Client: Which surface of the target does this antibody Fv cover?

Consultant: A stretch of strand, with neighbouring loops and a helix, on arsenate reductase from Actinomycetes. The structures and binding effects are computed, so experiments would have to confirm them.

Client: Here is the target: MSMTNWAPEACTLPTAEQPFRVAEFDSLFAEHLQRVTRVDPATLDLTLAAEAHDTAADLTARETECCSFFRFELTPDGEHLGLRITVPPAHVDVLDALSARYG

And the starting Fv: VH: QVQLVQSGAEVKKPGASVKVSCKASGYTFTDHSIHWVRQAPGQGLEWMGYIWPKYDVTKYNEKFKGKATMTSDTSASTAYMELSSLRSDDTAVYYCARGSSTNMELFDYWGQGTTVTVSS VL: DIVMTQSPSTLSASVGDRVTITCKASQSVLKNLAWYQQKPGKAPKLLISDAKTLQSGVPSRFSGSGSGTEFTLTISSLQPDDFATYFCQQDKIEPWTFGQGTKLEIK

Modelled complex:
Amino acid sequence: MSMTNWAPEACTLPTAEQPFRVAEFDSLFAEHLQRVTRVDPATLDLTLAAEAHDTAADLTARETECCSFFRFELTPDGEHLGLRITVPPAHVDVLDALSARYG
Amino acid sequence: QVQLVQSGAEVKKPGASVKVSCKASGYTFTDHSIHWVRQAPGQGLEWMGYIWPKYDVTKYNEKFKGKATMTSDTSASTAYMELSSLRSDDTAVYYCARGSSTNMELFDYWGQGTTVTVSS
Amino acid sequence: DIVMTQSPSTLSASVGDRVTITCKASQSVLKNLAWYQQKPGKAPKLLISDAKTLQSGVPSRFSGSGSGTEFTLTISSLQPDDFATYFCQQDKIEPWTFGQGTKLEIK
């Protein structure tokens, strides 16, 4: 039986079980995540420690390179770093999974 | 001035259904989620789910899937919640509430509540 | 589901008293905690977001504190208008759950 070679780095759509392709988001958020705010059903705001800026920029760029499903916006704000994540309205369930997974 | 006005109290028998309305005014109806929250007698508050009228997106608290159905009519700026197969433990005050513009999980304006009484 | 436990269930106090209401979460909700006031026969009113941020029009005698699993609402000098039931709510993980409420009775 010849199975497809779907590797983790292959571009696949986010799911509740694997919302990001880039695995390092787990450790970024474990160390630096301070607040999760659901702005609307398709928009999630994450507040990170300001120290996370370079790592967050790298990981969001790598995730976008793999798959353009998410729109990421980084906004430095003094001691904090804002990370806004937007999904297509048909896929708000992905943000539900993110909110449940992280924190 | 933001206002949410709900339909009047209902008395139902077990097995019946009820549809509660929530008419919004004073803001752009499609810009905010509308949530439903119940308060059973002498009890706290329970989030039941929401509708996002802009895209007709709904999300239910798992506890109320199959019990509640949430819809909206954007031309009437009105959200609805239908409860089916009513039981006595569905007796409660049911509120609609608007999600805030910066955090949809915070309810900045509430309807006056609709008392639904289910008795045999 | 995250269980939110408030204490006490009922609190009796006099005008001018300092009162404190506690809310405990069954797991960390970071600072994702709101407080609501509900007067008899009325819908709840949002008082505090993000554990400590007062909403517009809320008197400065109200304050919130805490993070993670333990939170407090404090009224520094109780007024007659503060007779109500107070609810905490976590807004981090669906379903967004409320505490059972604390009824504040003014003697």

I number each chain sequentially, prefix heavy and light residues with H: and L:, and leave target residues bare. What does H:Y55D do?

Consultant: H:Y55, in CDR-H2, rests against P89. The mutation is expected to leave affinity about the same. Aspartate also reaches P89, so the ring seems dispensable. The start remains the baseline.

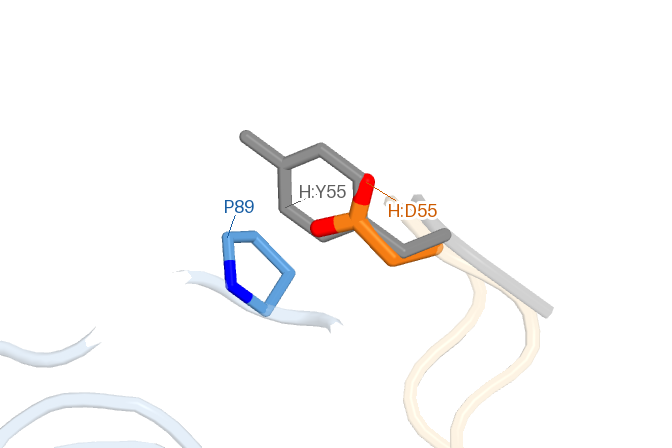
H:Y55D beside P89, with the old side chain gray, the new one orange and target residues blue. These views use one predicted model apiece and draw its polar contacts as dashes; the discussion ignores those that don't recur across predictions.

Client: And L:K31V?

Consultant: This CDR-L1 lysine has no stable contact with the target. Predicted affinity hardly moves. Valine meets R35, but contacts elsewhere are both gained and lost, perhaps cancelling out.

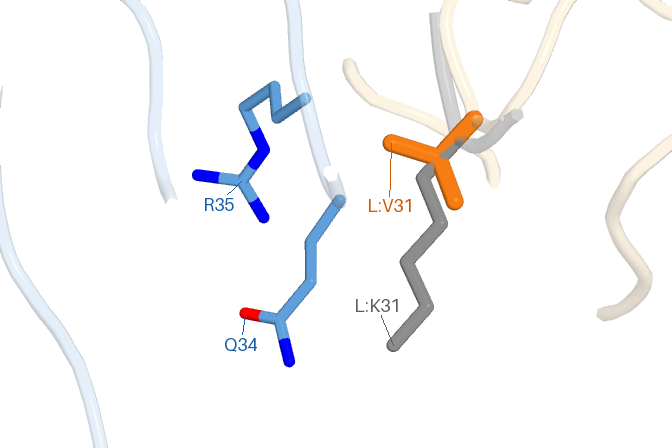
L:K31V with Q34 and R35.

Client: What about H:M104P?

Consultant: H:M104, in CDR-H3, lies along R38, V39, D40 and P41, forming backbone-to-backbone hydrogen bonds with R38 and V39. Proline is expected to reduce affinity greatly. No reliable binding arrangement emerges, plausibly because proline lacks an amide hydrogen for pairing and constrains the loop.

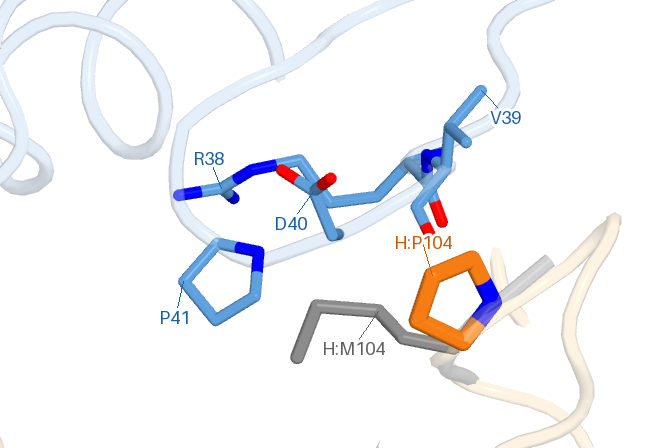
H:M104P laid onto the baseline pose, with R38, V39, D40 and P41.

Client: How does H:E105N fare?

Consultant: The neighbouring glutamate sits against R38. This mutation is expected to enhance affinity and enters the baseline. Asparagine only grazes R38, so the contacts don't explain the gain.

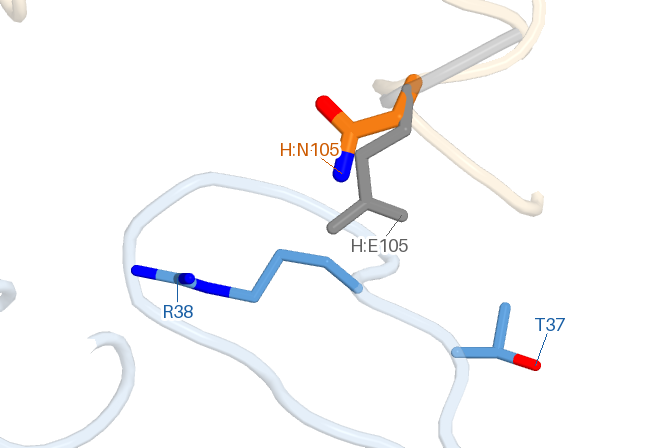
H:E105N with T37 and R38.

Client: And H:M104P on this baseline?

Consultant: Methionine still spans R38 to P41 with the same backbone bonds. Again, proline is expected to reduce affinity. It touches R38 and V39 but loses those bonds and the reach to D40 and P41, suggesting that pairing, packing or both matter.

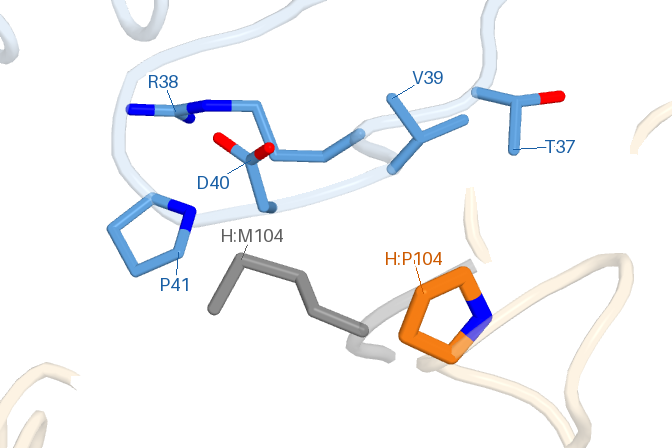
H:M104P with the target from T37 to P41.

Client: What happens with H:T102D?

Consultant: This CDR-H3 threonine just brushes T37, R38 and V39. No real change in affinity is expected. Aspartate stays equally peripheral, probably too loosely placed to exploit the charge of R38.

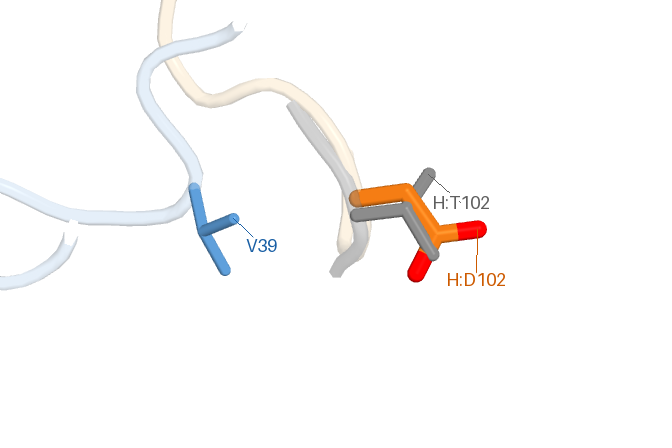
H:T102D near V39.

Client: And H:Y55L?

Consultant: The tyrosine leans on P89, and replacing it leaves expected affinity essentially level. Leucine keeps that contact, as aspartate does, so P89 seems undemanding about its partner.

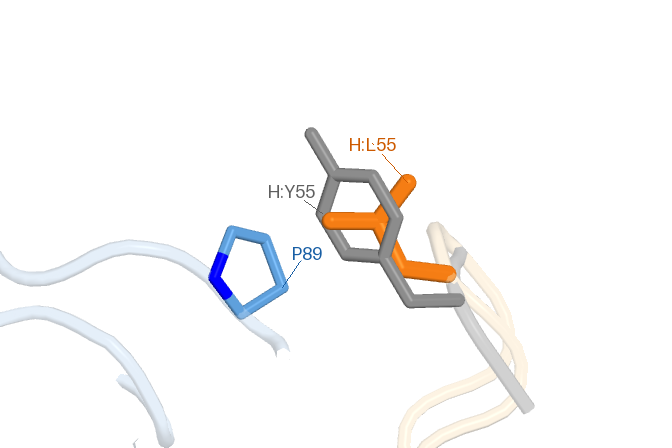
H:Y55L beside P89.

Client: What does the trial of L:D50W show?

Consultant: L:D50, in CDR-L2, forms a salt bridge with R35 in the starting design but only skims it in the baseline. Tryptophan is expected to reduce affinity. It lies against R35, and L:L30 reaches Q34, while H:Y50 loses P41. The bulky ring may shift the Fv, and losing a negative charge near arginine may also cost something.

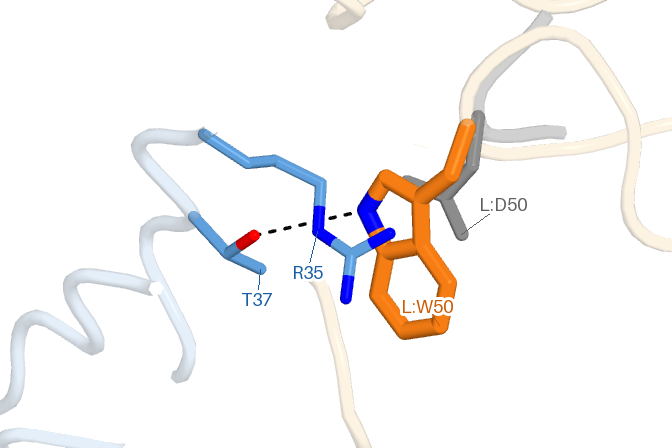
L:D50W with R35 and T37.

Client: How about H:S100F?

Consultant: This CDR-H3 serine lightly touches V39. Reduced affinity is expected. Phenylalanine finds no lasting partner, and CDR-H2 contacts rearrange: H:Y50 loses P41, H:W52 loses A42, and H:Y55 trades P89 for D40 and P41. The extra bulk may disturb how the loops sit together.

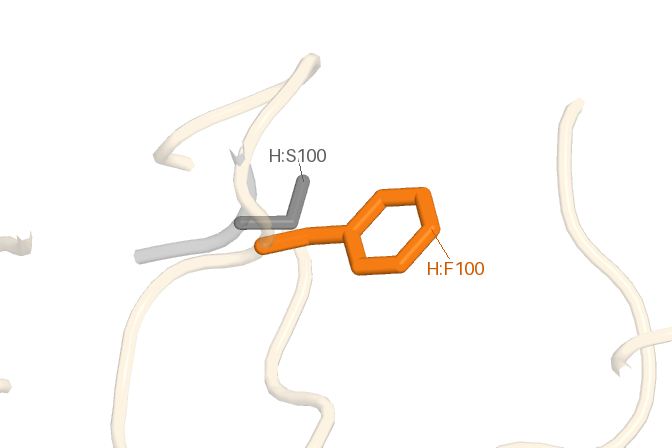
H:S100F, with no target residue close enough to draw.

Client: And H:T102R?

Consultant: The threonine sits at the fringe of T37, R38 and V39. Arginine is expected to make little difference to affinity. Its contacts are just as faint, so neither charge appears useful here.

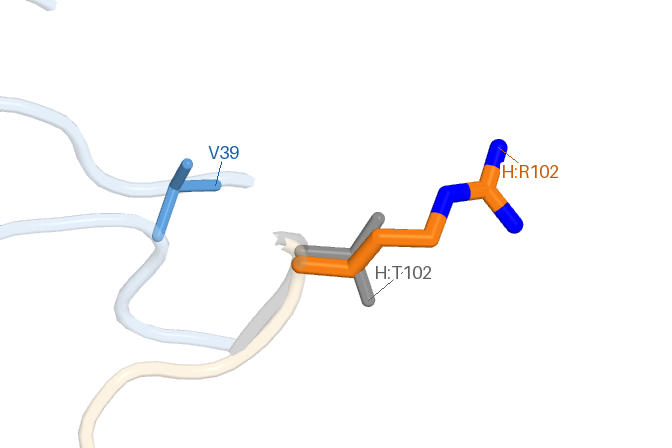
H:T102R near V39.

Client: What does L:E94P do?

Consultant: L:E94, in CDR-L3, puts its negative charge close to that of D96 on the helix. Proline is expected to enhance affinity, and it joins H:E105N in the baseline. Its ring settles against D96, likely replacing repulsion with a neutral contact. It may also stiffen the loop, though this trial cannot separate the two effects.

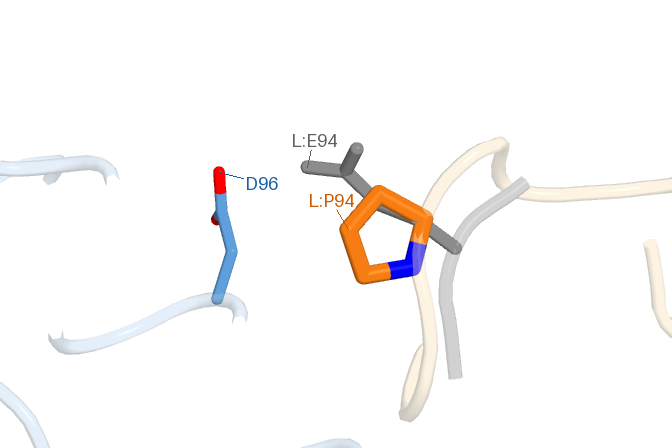
L:E94P beside D96.

Client: And L:W96Y?

Consultant: This CDR-L3 tryptophan makes no consistent target contact. The mutation is expected to enhance affinity, so the baseline takes it too. Tyrosine makes glancing contact with the target's R38 and D96, while L:K92 loses a backbone hydrogen bond to S99. The smaller, polar ring may fit better near those charges, but the contacts alone don't settle it.

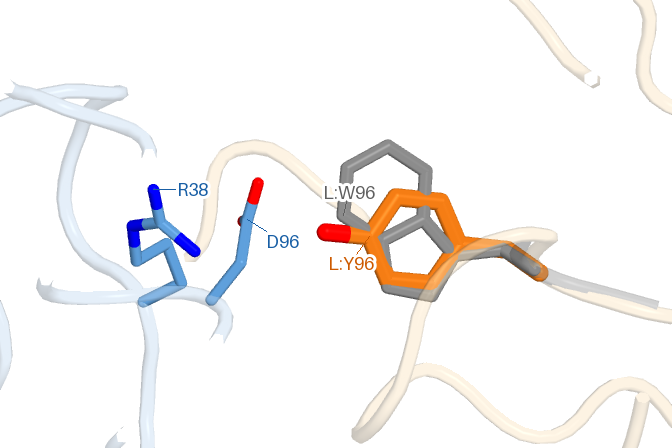
L:W96Y with the target's R38 and D96.

Client: What about H:V57I?

Consultant: H:V57, in CDR-H2, makes a hydrophobic contact with V92. Modelled affinity stays about level. Isoleucine keeps V92 and also reaches P89, an addition that apparently counts for little.

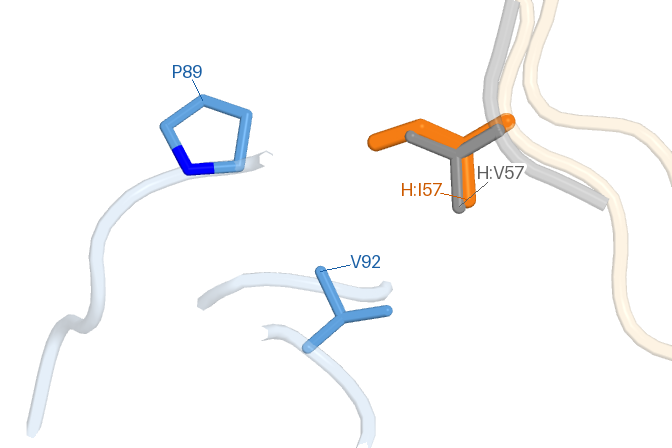
H:V57I with P89 and V92.

Client: And H:T102V?

Consultant: Threonine still only grazes T37, R38 and V39. Affinity is expected to hold steady. Valine grazes the same residues, suggesting the hydroxyl is unnecessary. The salt bridge between L:D50 and R35 reappears without evident benefit.

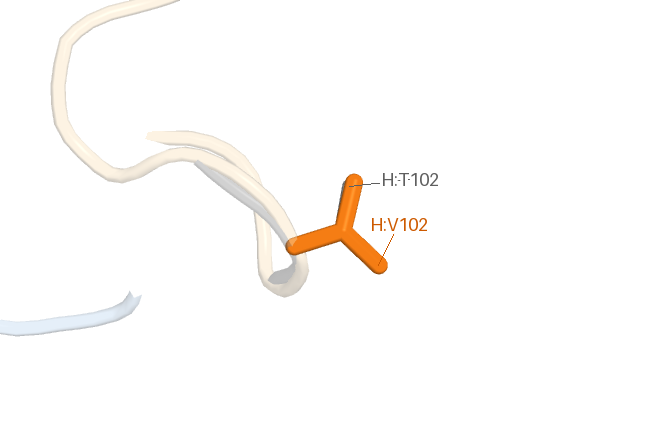
H:T102V, with no target residue near enough to show.

Client: How does H:M104W fare?

Consultant: Methionine covers R38 to P41 and pairs with the backbone of R38 and V39. With tryptophan, affinity is expected to fall. The R38 hydrogen bond and the contacts with D40 and P41 survive, but the V39 bond and the packing against R38 and V39 go. A rigid ring probably cannot follow the strand as flexible methionine does.

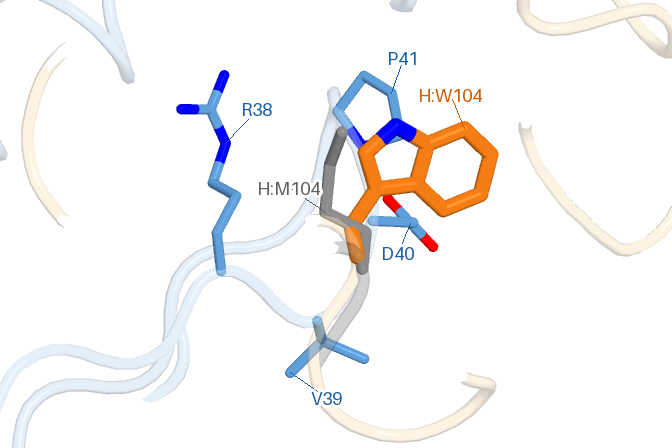
H:M104W with R38, V39, D40 and P41.

Client: Which design comes out best overall?

Consultant: The one carrying H:E105N/L:E94P/L:W96Y. Together, these mutations are expected to enhance affinity greatly over the start, and the interface is predicted with confidence.

Its sequence is: VH: QVQLVQSGAEVKKPGASVKVSCKASGYTFTDHSIHWVRQAPGQGLEWMGYIWPKYDVTKYNEKFKGKATMTSDTSASTAYMELSSLRSDDTAVYYCARGSSTNMNLFDYWGQGTTVTVSS VL: DIVMTQSPSTLSASVGDRVTITCKASQSVLKNLAWYQQKPGKAPKLLISDAKTLQSGVPSRFSGSGSGTEFTLTISSLQPDDFATYFCQQDKIPPYTFGQGTKLEIK

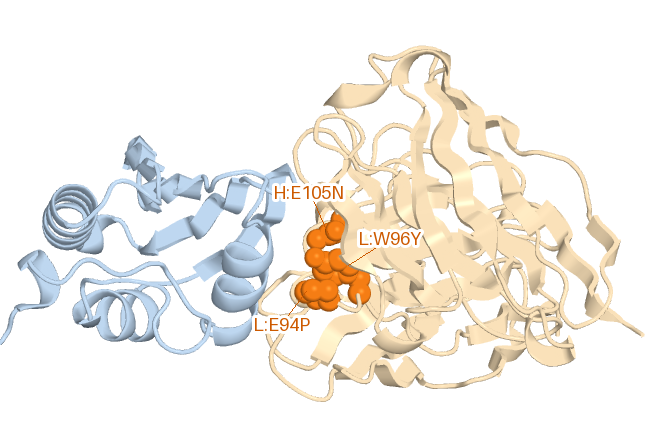
The final complex, with the target pale blue, the binder pale orange and side chains that differ from the start as orange spheres.

Client: So what does this target want from a binder?

Consultant: The predictions favor a CDR-H3 that pairs with the strand backbone at R38 and V39, with flexible methionine at H:104. Along that strand, H:N103 meets T37, L:L30 covers R35 and V36, and L:N32 hydrogen-bonds to the V36 backbone. The aromatic H:Y50 and H:W52 cover P41.

At the helix, they favor a positive or neutral partner for D96: H:K59 supplies a salt bridge and L:P94 an uncharged contact. Hydrophobic H:V57 and L:I93 meet V92 and A100 respectively, while L:K92 hydrogen-bonds to the backbone of S99 and Y102. Asparagine at H:105 and tyrosine at L:96 are preferred for less clear reasons.

H:55, H:57, H:102 and L:31 tolerate the substitutions tried, with no clear gain. The predictions argue against glutamate facing D96, proline or tryptophan at H:104, and bulky aromatics at H:100 or L:50.